# Designing a minibinder for 3-dehydroquinate dehydratase

The target was 3-dehydroquinate dehydratase from Actinomycetes.

Target sequence: MSTDAAGSEPAPILLLNGPNLNTLGIRQPEVYGSATLADVVELAERTAGELGYGLRAAQTNHEGQMIDWLHEARGNISGIVINPAAWTHTSVALADALVIPEVPIIEVHISNVHQREAFRHHSYVSPLASGIVVGCGIRGYEFAIRRLVEVLG

Starting binder sequence: GELVIRAKKIGGRLVVIIYDADFDEDILDDFLEDDDDDDPIRFPPDEDLDLFEKLLKKLLKKAEKQ

Backbone model:
């Protein structure tokens, strides 16, 4: 009897958070809320778990590290939920790396009243995504995971 | 504010877009063109996820038939 778990243990969802999101809940809680990155990861793990998926979560302030993680993720994950933070608007390199795992991608932004600069109006990630969640607070991660699992069928 | 859910086919891919109705839509301008076959849904931001999922499934079923 084969114990190949492809149908009974799906590969985990990869949750990626880009630069400065490690400070969520620490700076300007009146703007970004009191929830921390740890709270986001806990929420995402719970949401994914209720839907039958494990979660691998990682955050970095180093663009090359996120790219390397995406290379390593190929063949090992079911889908990507990513808040690319500032790299949303600047990184063709990240956008190119996001398609390498060949899994669905959902883009998330927590959003706040201070994101009004003109350079923040374009996303290199959105053309790759099957879901885009903006301005929903940390609940946006729940919506993103539910959309991702719906895509995965 | 209320949240908005849209579903659109972009390049053959079904894309779900969720945002706050009061939010400046400039980041989404490339994807929120004036499109009559888009039928968005609005719901309260603190609404139950069970309702969210039901509305999402209904929206996706309609969008796939277009």

No affinities were measured here; every structure and outcome is a computed prediction.

## The binder's second strand and its surroundings

In the starting binder, our first baseline, R13L with V15I was predicted to reduce binding sharply. The binder's R13 had hydrogen-bonded to the backbone of target P127 and A129, while V15 rested against target I132. Leucine cannot make those side-chain bonds, but the design had no reliable pose to show whether that was the trouble.

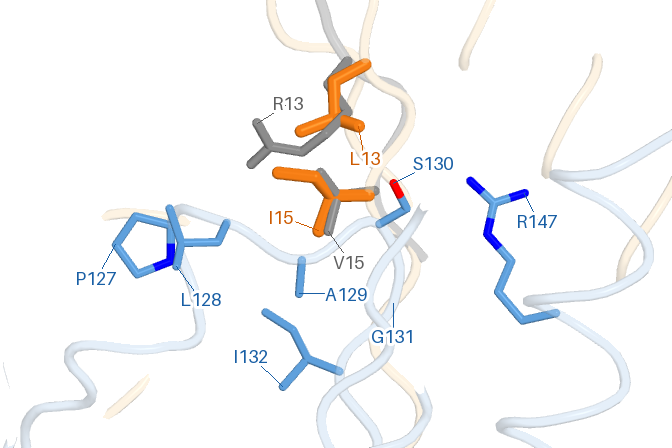
R13L and V15I laid onto the earlier pose near target P127, A129 and I132, with old side chains gray, new ones orange and target residues blue. Only one of the repeated predictions is pictured each time, with dashes for its possible hydrogen bonds; some don't hold up in repeat predictions, and the text doesn't count them.

In the D20Y, F43Y and F52K variant, the binder's predicted hold on the target was far weaker, with no dependable placement. Binder D20 had only grazed target V134 and G135, but both phenylalanines had leaned on target F143, and F52 also on R146. Adding a hydroxyl and a positive charge beside that ring and arginine may have been costly.

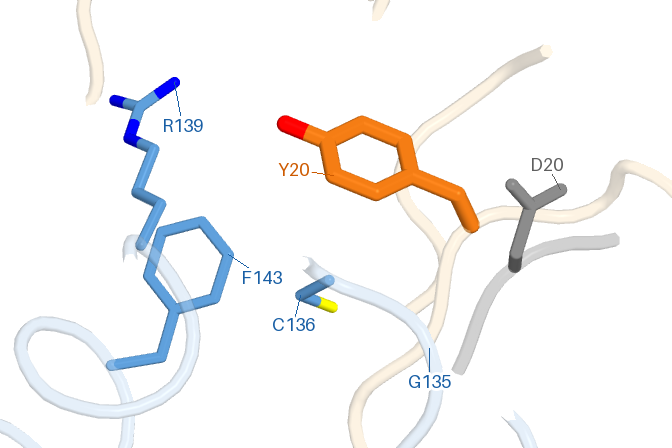
D20Y with target G135, C136, R139 and F143.

The computed effect of L14F, I17V and Y19G on binding was strongly detrimental. All three lay in the binder's second strand, where L14 had made a backbone hydrogen bond with target R147, I17 had touched target I132, and Y19 had brushed target V134 and C136. Glycine may have loosened the strand, though no trustworthy pose emerged to check this.

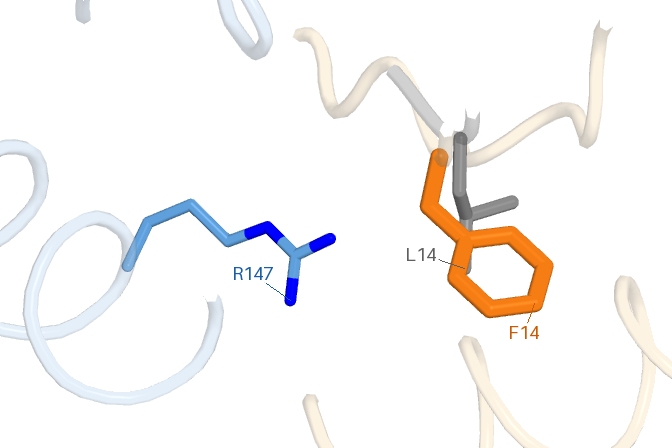
L14F with target R147.

Applied to the baseline, L14M with F31A was predicted to be roughly neutral for binding. Methionine kept the bond to target R147, as one might expect of a backbone interaction. Alanine in the binder's loop gave up the contacts of F31 with target S126, P127 and I132, suggesting that this ring was dispensable. Neither swap was kept.

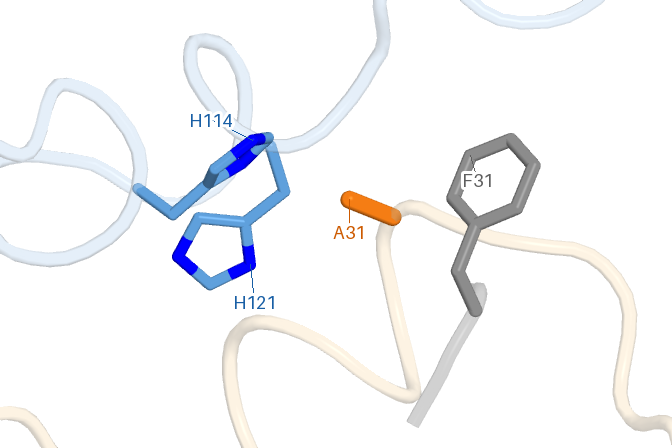
F31A with target H114 and H121, the old binder laid onto the new pose.

After F43R and F52E, the binder was predicted to bind far more loosely, and its position became uncertain. F43, in the binder's third strand, and F52, in its second helix, had both covered target F143. Glutamate might in principle have paired with target R146, but charged groups are poor partners for a greasy surface, which plausibly mattered more.

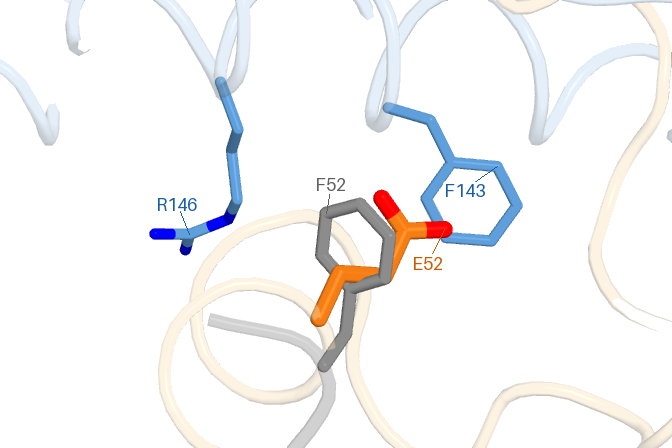
F52E laid onto the earlier pose beside target F143 and R146.

In this binder, V16L, F43L and E53K were predicted to reduce binding severely, again leaving no credible pose. Binder V16 had paired its backbone with target S130 and I132 and nestled against R147, F43 had met target F143, and E53 had formed a salt bridge with target R146. Lysine would turn that attraction into repulsion, though either leucine could also have been responsible.

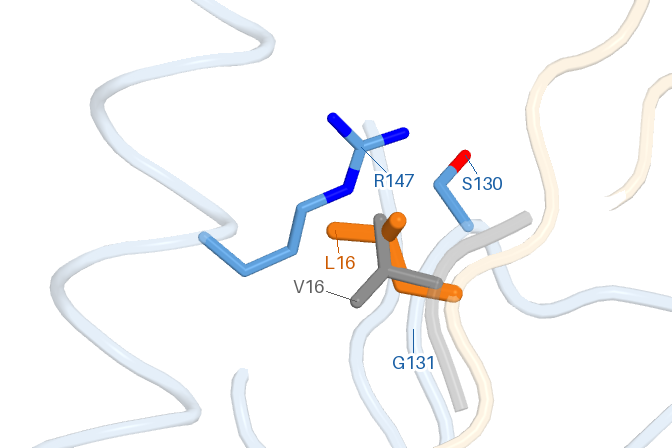
V16L laid onto the earlier pose near target S130, G131 and R147.

## Around the target's F143 and V134

In the I18V and L32A variant, the binder's predicted hold was stronger, and this design became the baseline. Like isoleucine, V18 paired its backbone with target I132 and V134 and sat against V133 and F143. Binder loop position 32 had no steady target contact before or after. Binder R13 gained contact with target L128, and L56 with target R147, so the interface may have settled more closely; neither swap could be credited alone.

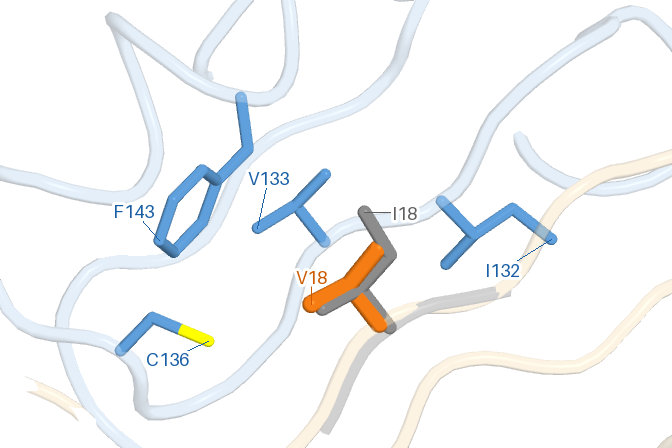
I18V with target I132, V133, C136 and F143.

The computed effect of L3Y with L60V was favorable, and both swaps were carried forward. Tyrosine in the binder's first strand retained leucine's contacts with target C136 and F143, while V60, in the second helix, still touched target E150. A backbone bond to target R139 moved from binder P45 to D46. An aromatic ring could suit the neighborhood of F143, but such similar contacts did not explain the gain.

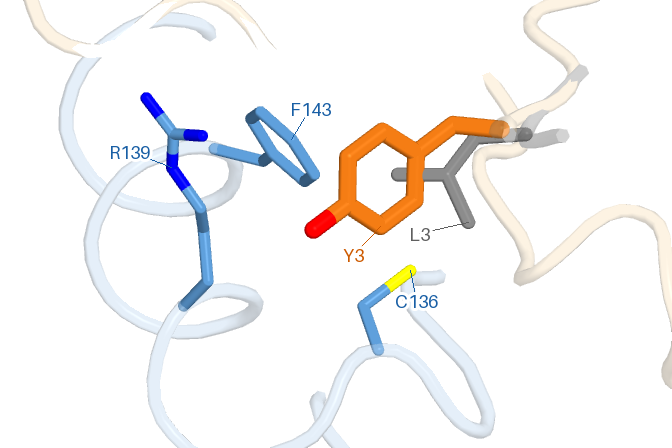
L3Y with target C136, R139 and F143.

Applied to that new baseline, I17V with F23I was predicted to be about neutral, and neither was adopted. Binder V17 still touched target I132, and I23, in a loop, kept target V134 while losing G135. Smaller hydrophobic side chains seemed adequate at both positions.

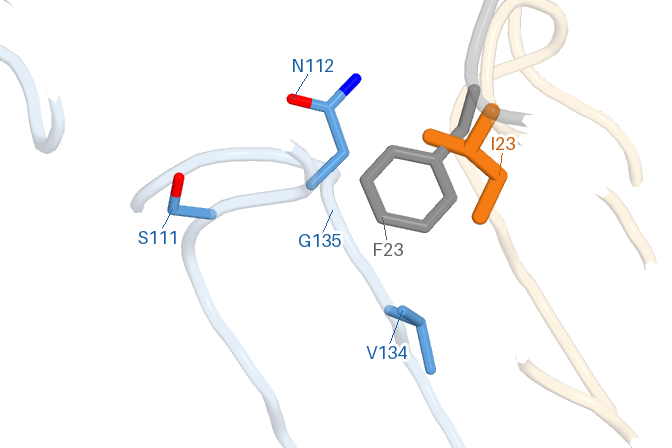
F23I with target S111, N112, V134 and G135.

After V18A and E47Q, the binder was expected to bind more loosely. Its A18 preserved the strand pairing and the contact with target V133, but no longer reached F143. In the binder's loop, Q47 and P45 made backbone bonds to target R139 in place of D46, and Y3 gained a bond to the backbone of target C136. Those additions apparently did not compensate, and I would suspect the lost packing on F143.

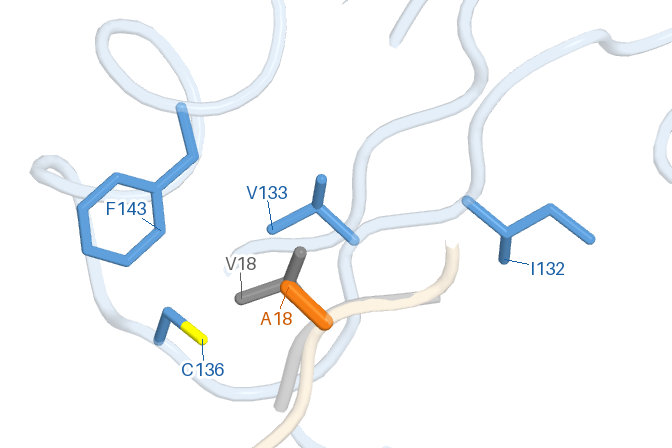
V18A with target I132, V133, C136 and F143.

## The target's strand edge and neighboring helix

In this binder, V15G with F31Y was predicted to leave binding essentially unaltered, so the baseline stayed. Both binder positions lost contact with target I132: glycine merely skimmed target S130 and R147, while tyrosine remained against target S126. Binder I10 picked up target P127. Side-chain packing on this flank appeared negotiable.

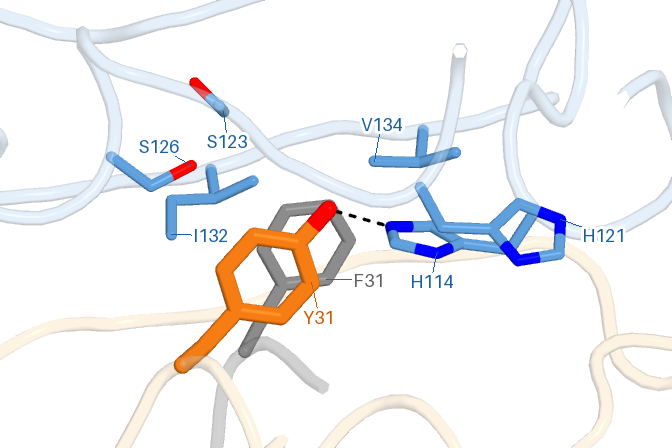
F31Y with target residues including H121, S126, I132 and V134.

In the F31D and F52W variant, the binder's predicted hold was much weaker. Aspartate lost the contacts of F31 with target S126 and I132. Tryptophan still lay against target F143 and R146, but binder F43 and L49 both came away from F143. Since removing the ring at 31 had been tolerated earlier, the bulky tryptophan may have displaced its neighbors, although the new charge at 31 could also have contributed.

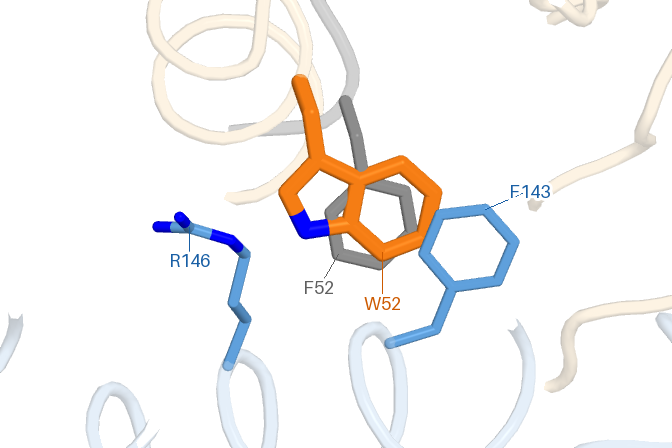
F52W with target F143 and R146.

The computed effect of V18I with L49A was about neutral, and the baseline stood. Binder I18 made the same contacts as valine. In the second helix, A49 kept target R146 but let go of E142 and F143, while binder E53 gained packing against R146. Position 18 thus seemed to accept either branched residue, and 49 did not appear to need leucine's reach.

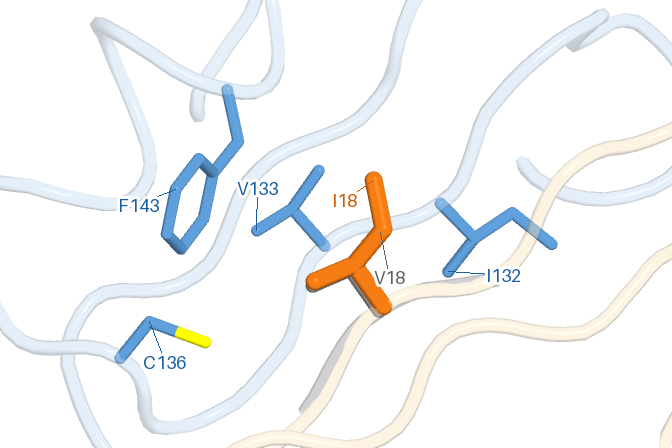
V18I with target I132, V133, C136 and F143.

## The binder's loops and helices

Applied to the baseline, F23I, E33G and E47A were predicted to be beneficial for binding, and all three were retained. Binder I23 moved from target V134 and G135 to N112, while position 33 remained without steady contact. A47 took over the backbone bond to target R139 from D46, and binder L49 left target F143.

Elsewhere, binder D22 made a backbone bond with target Q115, I27 met H114, and Y3 bonded to the backbone of C136. This wider engagement of the target's loops may have helped. F23I had appeared in a neutral design before, so it could not simply take the credit.

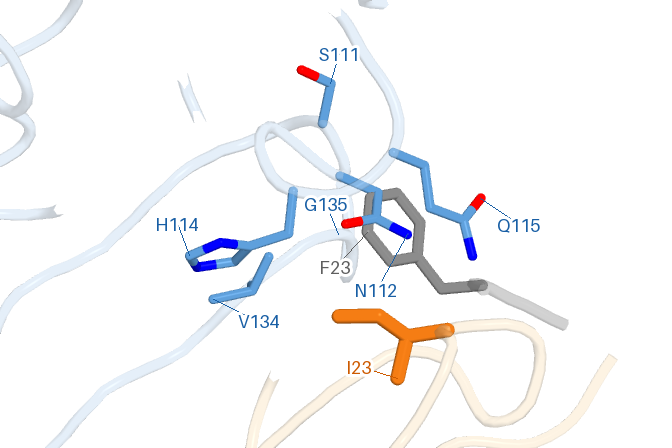
F23I with target N112, H114, Q115 and V134.

After D46F and L56V, the binder was predicted to bind far more loosely than this new baseline. Binder loop position 46 hardly touched target R139 with either side chain. L56 had spanned target R146, R147 and E150, whereas valine reached only E150. Binder V60 lost E150 too, and the bonds from Y3 and D22 disappeared, despite added packing on target V134 and F143. Valine is shorter and less comfortable in helices, which may explain the loss, though D46F was not tested alone.

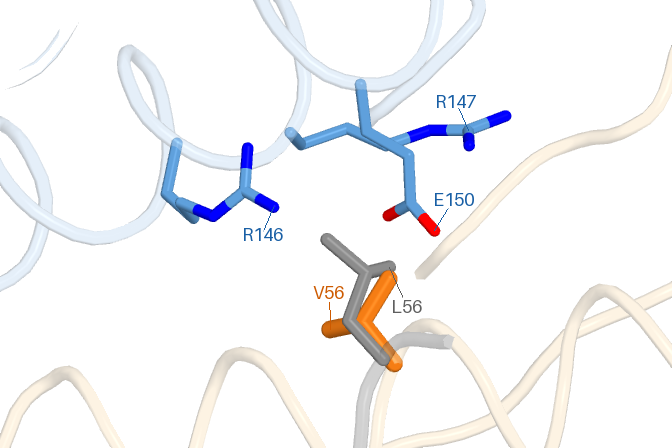
L56V with target R146, R147 and E150.

## Along the paired strands

In this binder, V15S, V18R and F52Y were predicted to reduce binding drastically, and no convincing pose was found. Binder V15 had touched target I132, V18 had sat against target V133 and F143, and F52 against F143 and R146. Arginine would put a long, charged chain into that hydrophobic patch, a plausible cause, although the hydroxyl at 52 might also have hurt.

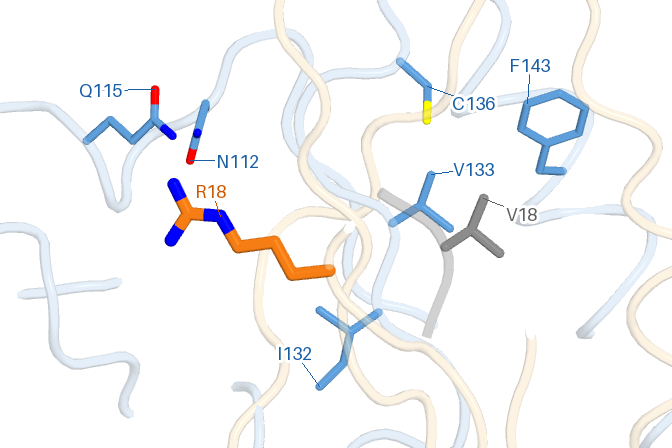
V18R laid onto the earlier pose near target I132, V133, C136 and F143.

In the V15K, V18A and I27M variant, the binder's predicted hold was weaker. Its K15 traded contact with target I132 for hydrogen bonds to the backbone of S126 and A129, while R13 lost its bond to A129. In the binder's first helix, position 27 shifted from target H114 to R116. Once again A18 fell short of target F143, strengthening the inference that alanine was too small there.

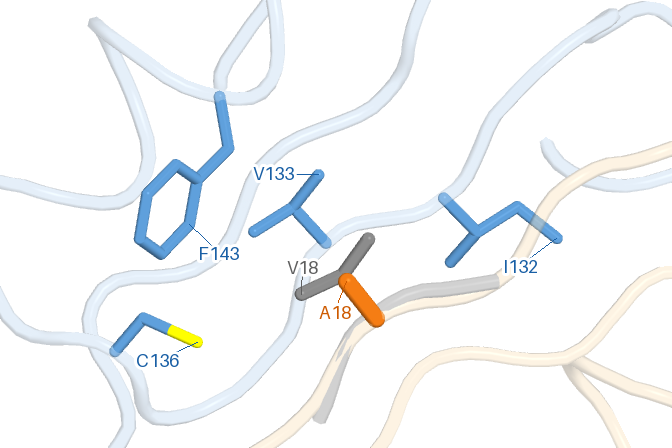
V18A with target I132, V133, C136 and F143.

The computed effect of R13W with V15Q was roughly neutral, and neither swap was kept. Binder W13 lay against target P127, giving up arginine's bonds to the backbone of P127 and A129. Q15 kept target I132 and bonded to the backbone of S126 and A129, perhaps compensating. The binder's contacts with target H114 and Q115 were lost, while others formed with V134 and S123. Arginine at 13 therefore seemed replaceable, at least alongside glutamine.

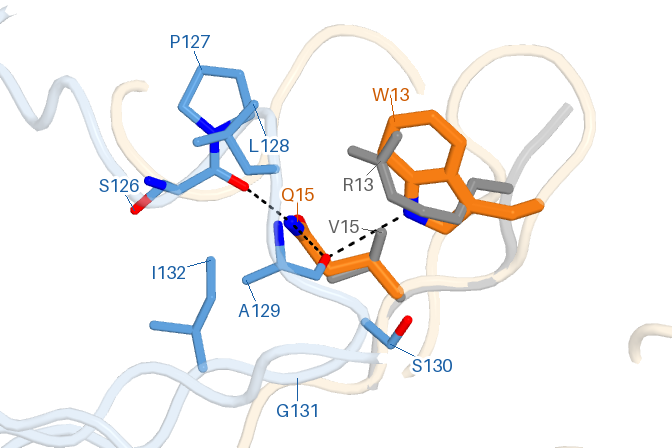
R13W and V15Q with target S126, P127, A129 and I132.

## The whole interface

The best design overall carried L3Y, I18V, F23I, L32A, E33G, E47A and L60V. It was predicted to bind far better than the starting binder, with a confidently modelled interface.

Final binder sequence: GEYVIRAKKIGGRLVVIVYDADIDEDILDDFAGDDDDDDPIRFPPDADLDLFEKLLKKLVKKAEKQ

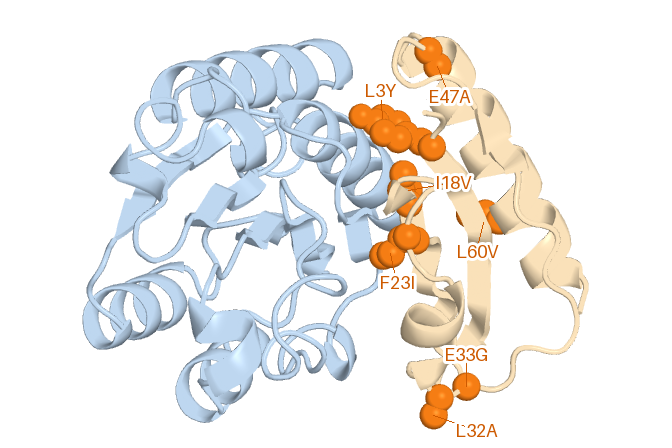
The final complex, with the target pale blue, the binder pale orange and side chains that differ from the start as orange spheres.

So what did this target want? The predictions favored a binder strand paired with the target's S130 to V134 edge, through the backbones of binder V16, V18 and D20. Beside it, they favored hydrophobic cover for target F143: valine or isoleucine at binder position 18, phenylalanines at 43 and 52, and tyrosine at 3, which could also bond to the backbone of target C136.

Along the target's helix, they favored leucine at binder position 56, reaching R146, R147 and E150, and glutamate at 53 to pair with R146. Loop backbone contacts with target R139 and Q115 completed the modelled interface. Binder positions 13, 15, 31 and 49 accepted some quite different side chains.

The predictions argued against alanine or arginine at binder position 18, shortening L56, reversing the charge at 53, and every replacement tried for F43 or F52. Because the swaps always came in groups, each of these preferences remains an inference.